Reshaping a minibinder against YtrE

The target is YtrE, an ABC transporter ATP-binding protein from Blautia sp.: MIGGVPISDLSEDELAVFRQKHIGFVFQSYNLLPNMTALENVAMPLMFRGVSQQEREAIACKMLQKVGLEHRMDHYPSQMSGGQQQRAGIARAFITRPAVVFADEPTGNLDSKTTVEVMTMIRSFARRFHQTIILVTHDPETANYADRVIKLIDGAIVSDIQNSRKEETSNETSL

The starting binder has 75 residues: GRRRRLLDIGAIELLIRLVASPNKDDEYVERLLSRFRRKGDDSGEIPQVFERLLRILKERDDDDPNLFIAISLSN

The predicted pose of the binder on its target:
Amino acid sequence: MIGGVPISDLSEDELAVFRQKHIGFVFQSYNLLPNMTALENVAMPLMFRGVSQQEREAIACKMLQKVGLEHRMDHYPSQMSGGQQQRAGIARAFITRPAVVFADEPTGNLDSKTTVEVMTMIRSFARRFHQTIILVTHDPETANYADRVIKLIDGAIVSDIQNSRKEETSNETSL
Amino acid sequence: GRRRRLLDIGAIELLIRLVASPNKDDEYVERLLSRFRRKGDDSGEIPQVFERLLRILKERDDDDPNLFIAISLSN
Repeated sequence: MIGGVPISDLSEDELAVFRQKHIGFVFQSYNLLPNMTALENVAMPLMFRGVSQQEREAIACKMLQKVGLEHRMDHYPSQMSGGQQQRAGIARAFITRPAVVFADEPTGNLDSKTTVEVMTMIRSFARRFHQTIILVTHDPETANYADRVIKLIDGAIVSDIQNSRKEETSNETSL
Repeated sequence: GRRRRLLDIGAIELLIRLVASPNKDDEYVERLLSRFRRKGDDSGEIPQVFERLLRILKERDDDDPNLFIAISLSN
């Protein structure tokens, strides 16, 4: 049984399609395409799924409203603050309702107030869309937004603590 | 950076397969880990946290997959 039963392997092209269908990413450096507006960046994952321009822009517009960027839809990343860029990155990561969102130091370039706003938004969206989030961070306060915190020192697990799950309503008003 | 090794494409793909799959028995999990190890496993600290993540995802509620896990790195 071991080694004798091959696991069905996806080619690199199939893996790319699979990742676009099932994975969202939030990056420390935002990773927005500089030649595209916020609207175009947020709509991009839907374009790869073959959603028409009219439909994907309507969906992306609503998502931008949810992240507080309704007045920045036509702006390029260079015209946006770091916090605004990260909100656009969050909108992009969640727009396809992926099975998993990976967040790699998502607030590492943000001040403390903006960090609270971004982390609260990420948690709220994951709960609203019933998604699994895996966050990697050096900041223990950022880590404490999670339901479960696995702490590494020198690559070894030194603790694995479950937090009490905080109740949140579906009412996604401010902060 | 070193954080990217924990979230490299191979590891992410294996985690997604577990999250999306109804078949989460121990043999299935071992087959997934086996594939990850073959793709350039440095057989060190990274596999430990990865195995913990796969165990957590195997045990999560399929009817409510909302689960927020943080990997907190220390110096």

At the site, binder residues 67 to 74 pair with two target strands, around Leu135 and Ile150. The binder's first helix covers target Phe18 and Phe102, and its third lies against target Leu152 and Ile157. Every structure and outcome here comes from prediction, not experiment. Each variant is built on the best design so far, the reference, and compared with it.

1. We begin with isoleucine 56 to valine, where the third helix rests on target Arg148. The predicted effect on binding is unfavorable. Val56 still reaches Arg148, but the pose shifts and hydrophobic contacts with target Phe102 and Ile150 disappear. The shorter side chain may support the helix less well.

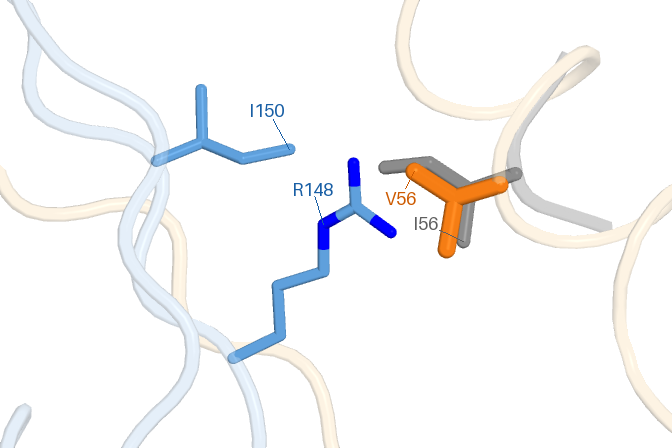
Isoleucine 56 to valine beside target Arg148 and Ile150, with the old side chain gray, the new one orange and target residues blue. Only one of the repeated predictions is pictured each time, with dashes for its possible hydrogen bonds; the text follows the consensus of the predictions, so the two can differ.

2. Next come glutamate 13 to glutamine, glutamate 45 to arginine and leucine 67 to histidine. Glu13 has no steady partner, Glu45 touches target Gly155, and Leu67 pairs its backbone with target Gln131 and Ile133. The modelled complex is about equally stable, so the reference stays. In a shifted pose, Arg45 keeps Gly155, while His67 trades Gln131 for target Asp147.

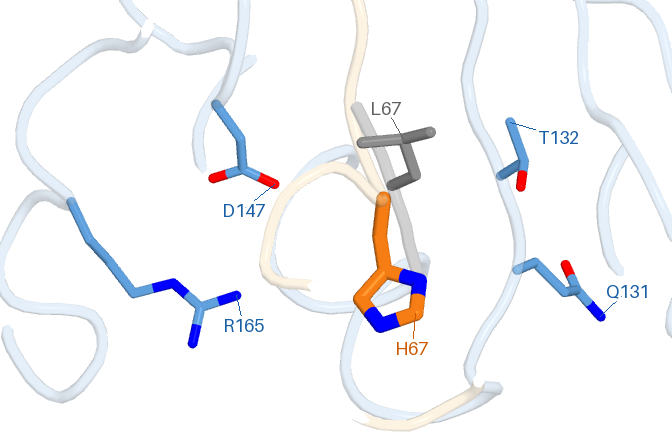
Leucine 67 to histidine, with target Gln131, Thr132 and Asp147.

3. This variant combines glutamate 13 to glutamine, leucine 15 to isoleucine and isoleucine 69 to methionine. Leu15 contacts target Phe102, and Ile69 pairs with target Ile133 and Leu135. Predicted binding is on par with the reference, which stands. Both contacts survive, plausibly because one needs only a hydrophobic side chain and the other uses the backbone.

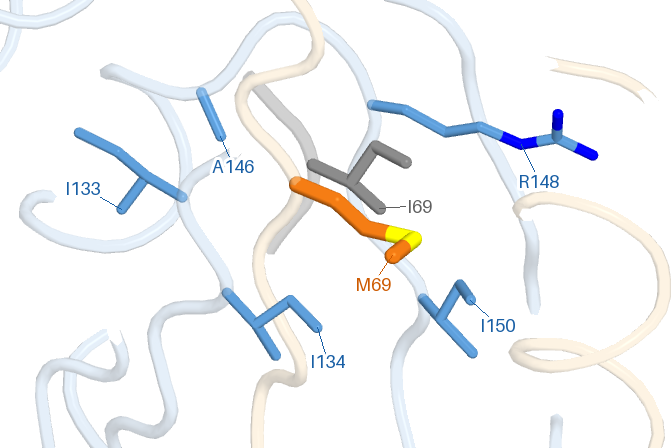
Isoleucine 69 to methionine, with target Ile133, Ile134 and Ile150.

4. Take leucine 67 to tyrosine with alanine 70 to isoleucine. Leu67 offers only backbone bonds, while Ala70 nestles against target Leu135 and Ala143. The computed verdict is essentially no change, and neither is kept. Tyr67 adds target Asp147 and Arg148, and Ile70 swaps Ala143 for target Thr142 and Ala146. The bulk seems tolerated but unrewarded.

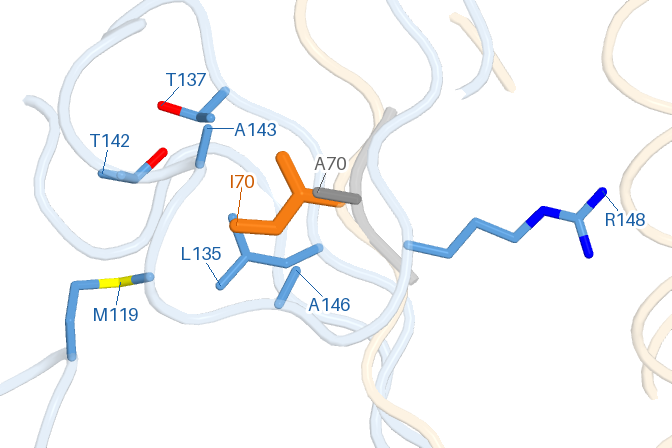
Alanine 70 to isoleucine, with target Leu135, Thr142, Ala143 and Ala146.

5. Glutamine 48 to tyrosine alters a residue that lies against target Ile157 and hydrogen bonds to its backbone. It greatly weakens the predicted interaction, leaving no reliable placement for the binder. A rigid ring probably cannot reproduce the amide's bond in that space.

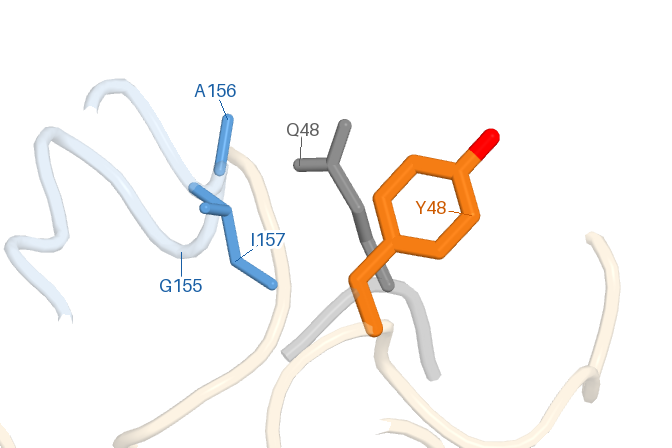
Glutamine 48 to tyrosine, with target Gly155, Ala156 and Ile157.

6. Now we evaluate glutamate 13 to tyrosine, leucine 67 to tryptophan and phenylalanine 68 to tyrosine. Beside the backbone-bonded Leu67, Phe68 sits among target Arg123, Ile133, Leu135 and Tyr145. The computed call is strongly unfavorable, with no trustworthy pose. Burying a hydroxyl at 68 may be costly, but the three replacements cannot be separated.

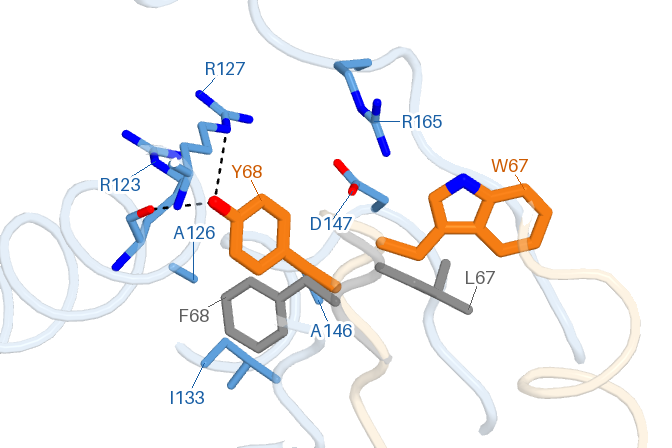
Phenylalanine 68 to tyrosine and leucine 67 to tryptophan, with target Arg123, Arg127 and Ile133.

7. Isoleucine 71 to valine and serine 72 to glutamate both fall in the binder's strand. Ile71 touches target Val136, Ile150 and Leu152, and Ser72 touches target Lys151. The modelled complex is more stable, and this becomes the reference. The pose shifts, Val71 keeps Leu152, and Glu72 adds target Pro140 and Ala143. An acid near Lys151 may help, though neither replacement is tested alone.

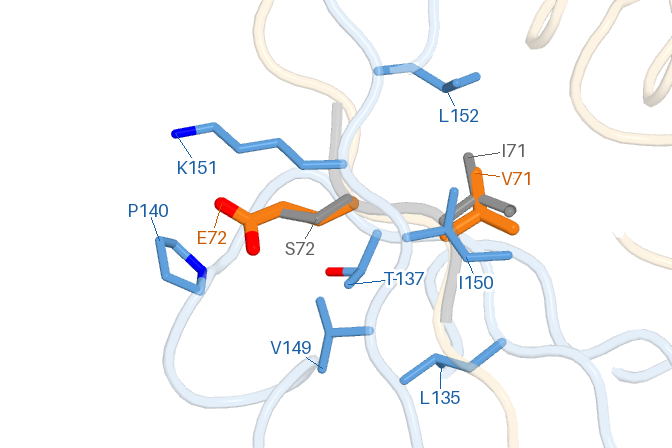
Serine 72 to glutamate and isoleucine 71 to valine, with target Pro140, Lys151 and Leu152.

8. Here we assess asparagine 66 to arginine with valine 71 to alanine. Asn66 now only grazes the target around His130, while Val71 leans on target Leu152. Predicted binding is weaker than the reference's. Arg66 reaches target Arg127, bringing like charges together, and Ala71 loses Leu152. Either could be responsible.

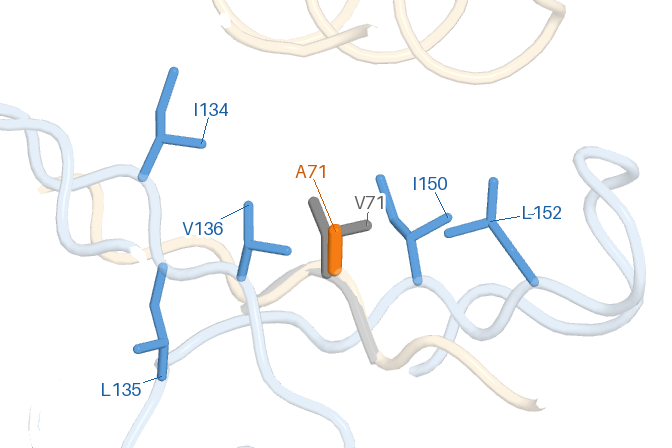
Valine 71 to alanine, with target Val136, Ile150 and Leu152.

9. Valine 71 to leucine and glutamate 72 to aspartate revisit the contacts with target Leu152, Pro140 and Lys151. The forecast is little change, so the reference holds. Leu71 finds target Ile134, Val136 and Ile150, and Asp72 stays by Lys151. Preserving a hydrophobic residue and an acid appears sufficient.

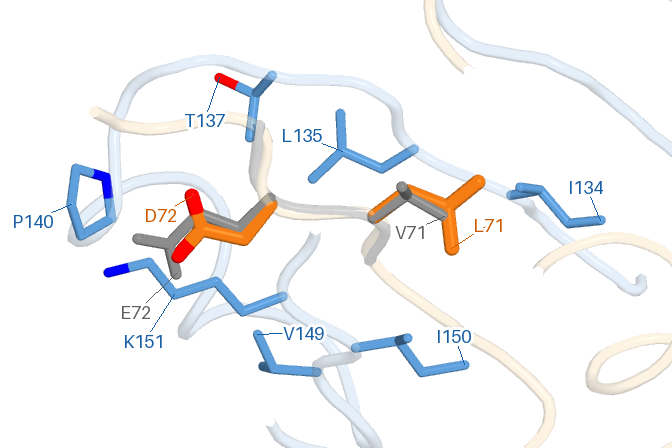
Glutamate 72 to aspartate and valine 71 to leucine, with target Ile134, Pro140 and Lys151.

10. Consider asparagine 66 to alanine, phenylalanine 68 to proline and leucine 73 to valine. Asn66 is loosely engaged, Phe68 fills its pocket, and Leu73 touches target Val136, His138 and Leu152. Together they strengthen the predicted interaction, and all carry forward. Ala66 settles against target His130 and Gln131, Pro68 touches target Ala126 and Ala146, and Val73 keeps Leu152. Proline covers less surface but may usefully stiffen the approach to the strand.

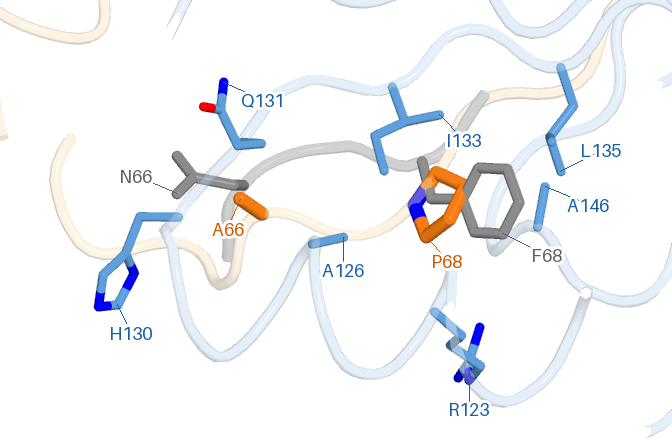
Phenylalanine 68 to proline and asparagine 66 to alanine, with target Ala126, His130, Gln131 and Ala146.

11. We evaluate glutamine 48 to histidine, phenylalanine 50 to valine and alanine 66 to leucine. Gln48 holds target Ile157, Phe50 brushes target Phe102, and Ala66 meets target His130 and Gln131. The prediction is strongly unfavorable, and no dependable pose emerges. Losing Gln48 is the natural suspect, given variant 5, although the others may contribute.

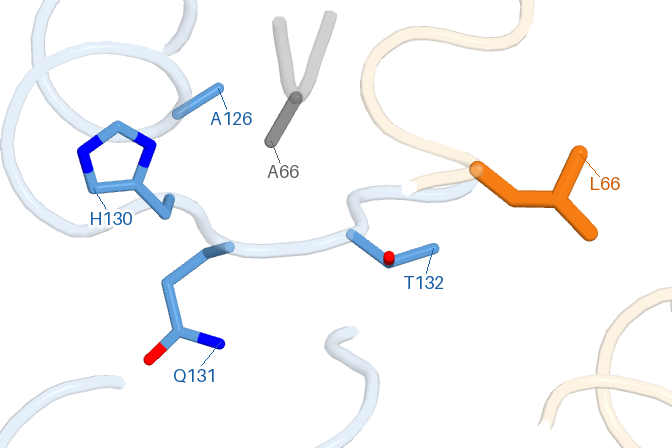
Alanine 66 to leucine, laid onto the earlier design's pose, with target His130 and Gln131.

12. Serine 74 to proline changes a residue whose backbone bonds to target Leu152 and Asp154. The modelled complex is more stable, making this the reference. Pro74 gives up those bonds and only skims the target, but binder Val73 gains target Val136 and binder Asn75 gains target His138. Restricting the tail may position these neighbors better.

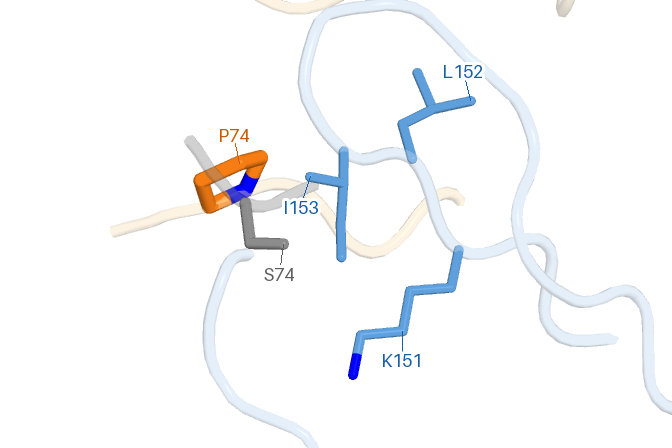
Serine 74 to proline, with target Lys151, Leu152 and Ile153.

13. The next variant pairs arginine 3 to tyrosine with arginine 52 to histidine. Arg3 has no steady partner, whereas Arg52 lies on target Ile150 and Ile157 and forms a salt bridge with target Asp160. Predicted binding is far weaker than the reference's. Tyr3 stays unengaged, and His52 offers Asp160 only a hydrogen bond, so the lost charge pairing is a likely cause.

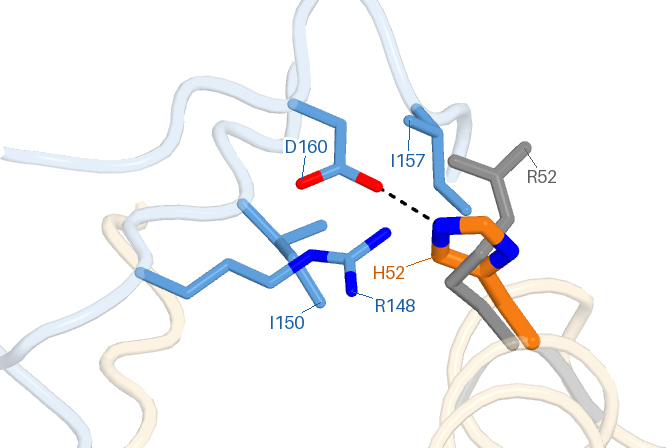
Arginine 52 to histidine, with target Ile150, Ile157 and Asp160.

14. Now introduce isoleucine 9 to leucine and proline 68 to methionine. Ile9 makes no lasting target contact, while Pro68 touches target Arg123, Leu135 and Ala146. The computed verdict is severe impairment. Met68 adds target Ile133 and Tyr145, yet binder Arg4, Leu18 and Ser21 lose contacts. Filling the pocket may come at a price elsewhere.

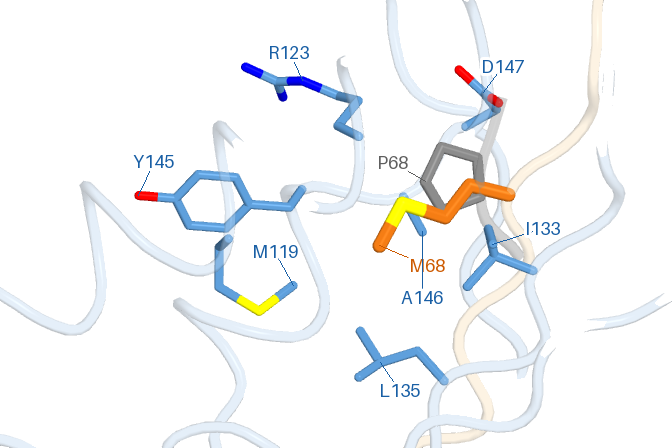
Proline 68 to methionine, with target Arg123, Ile133, Leu135 and Tyr145.

15. Arginine 60 to tyrosine comes with leucine 67 to proline. Arg60 grazes target Thr132, and Leu67 now contacts target Arg127 and Asp147. The pair weakens the predicted interaction. Tyr60 scarcely engages, Pro67 loses Arg127, and binder Arg4 releases target Ala99. Consecutive prolines may constrain this loop too much.

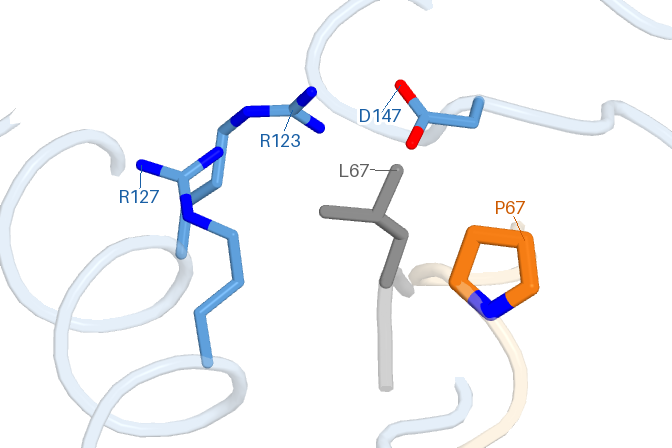
Leucine 67 to proline, with target Arg123, Arg127 and Asp147.

16. Isoleucine 9 to leucine is evaluated alone, at a position without a steady target partner. The computed call is unfavorable. Leu9 has no partner either, so contacts do not explain this. The drop is smaller than in variant 14, suggesting that Met68 added to the loss there.

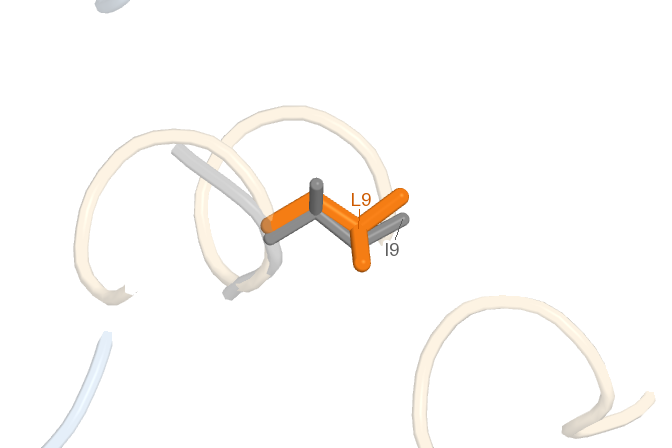
Isoleucine 9 to leucine, with no target residue close enough to draw.

17. We combine isoleucine 16 to glycine, glutamate 45 to asparagine and arginine 52 to histidine. Of these, only Arg52 steadily engages the target in the reference, including its bridge to Asp160. The modelled complex is less stable. His52 again loses that bridge, the pose shifts, and binder Arg4 leaves target Pro98 and Ala99. Glycine may also loosen the first helix.

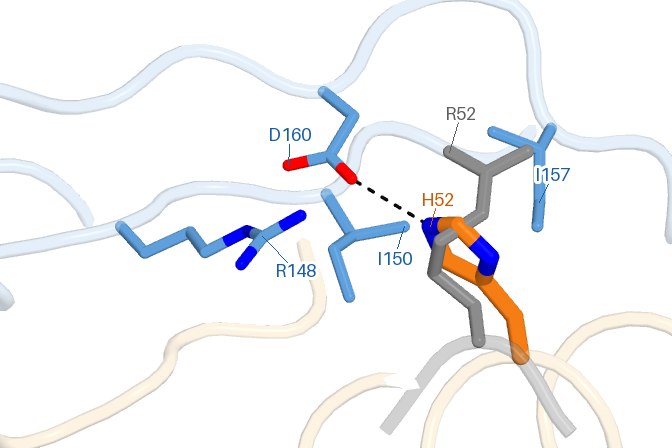
Arginine 52 to histidine, with target Arg148, Ile157 and Asp160.

18. This variant carries leucine 57 to isoleucine, proline 65 to glutamate and proline 68 to methionine. Leu57 brushes target Thr132, Pro65 has no steady partner, and Pro68 sits by target Leu135. Predicted binding is weaker than the reference's. Neither Ile57 nor Glu65 engages. Met68 again reaches target Ile133 and Tyr145 while binder Arg4 loses contacts, hinting at the same trade as in variant 14.

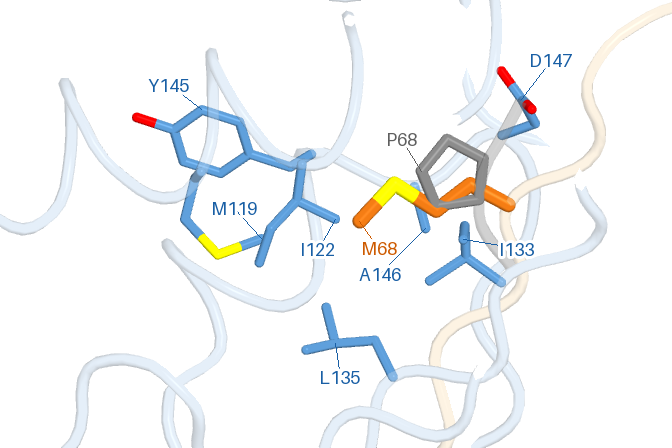
Proline 68 to methionine, with target Ile133, Leu135, Tyr145 and Ala146.

The best design is variant 12, with Ala66, Pro68, Val71, Glu72, Val73 and Pro74. Its interface is confidently modelled, and its predicted binding is far better than at the start: GRRRRLLDIGAIELLIRLVASPNKDDEYVERLLSRFRRKGDDSGEIPQVFERLLRILKERDDDDPALPIAVEVPN

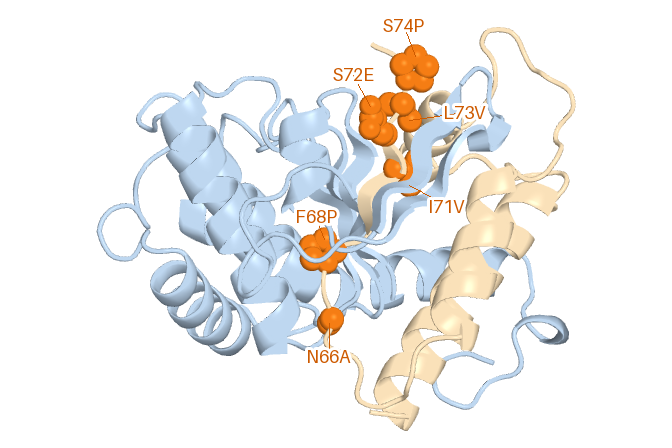
The final complex, target pale blue and binder pale orange, with side chains that differ from the start as orange spheres.

What does this target want? The predictions favor a binder strand at 69 to 73 that pairs with both target strands, with a medium-sized hydrophobic residue at 71 and an acid at 72 near target Lys151. They favor proline at 74 and, as replacements made together, alanine at 66, proline at 68 and valine at 73.

On the third helix, they favor Gln48 against target Ile157, Arg52 opposite target Asp160, and isoleucine over valine at 56. Hydrophobic binder residues such as Ile12, Leu15, Leu32 and Phe36 cover target Phe102 in the final model. The predictions argue against tyrosine at 48 and leucine at 9 and, less directly, against histidine at 48 or 52 and methionine at 68. Extra local contact is not enough on its own.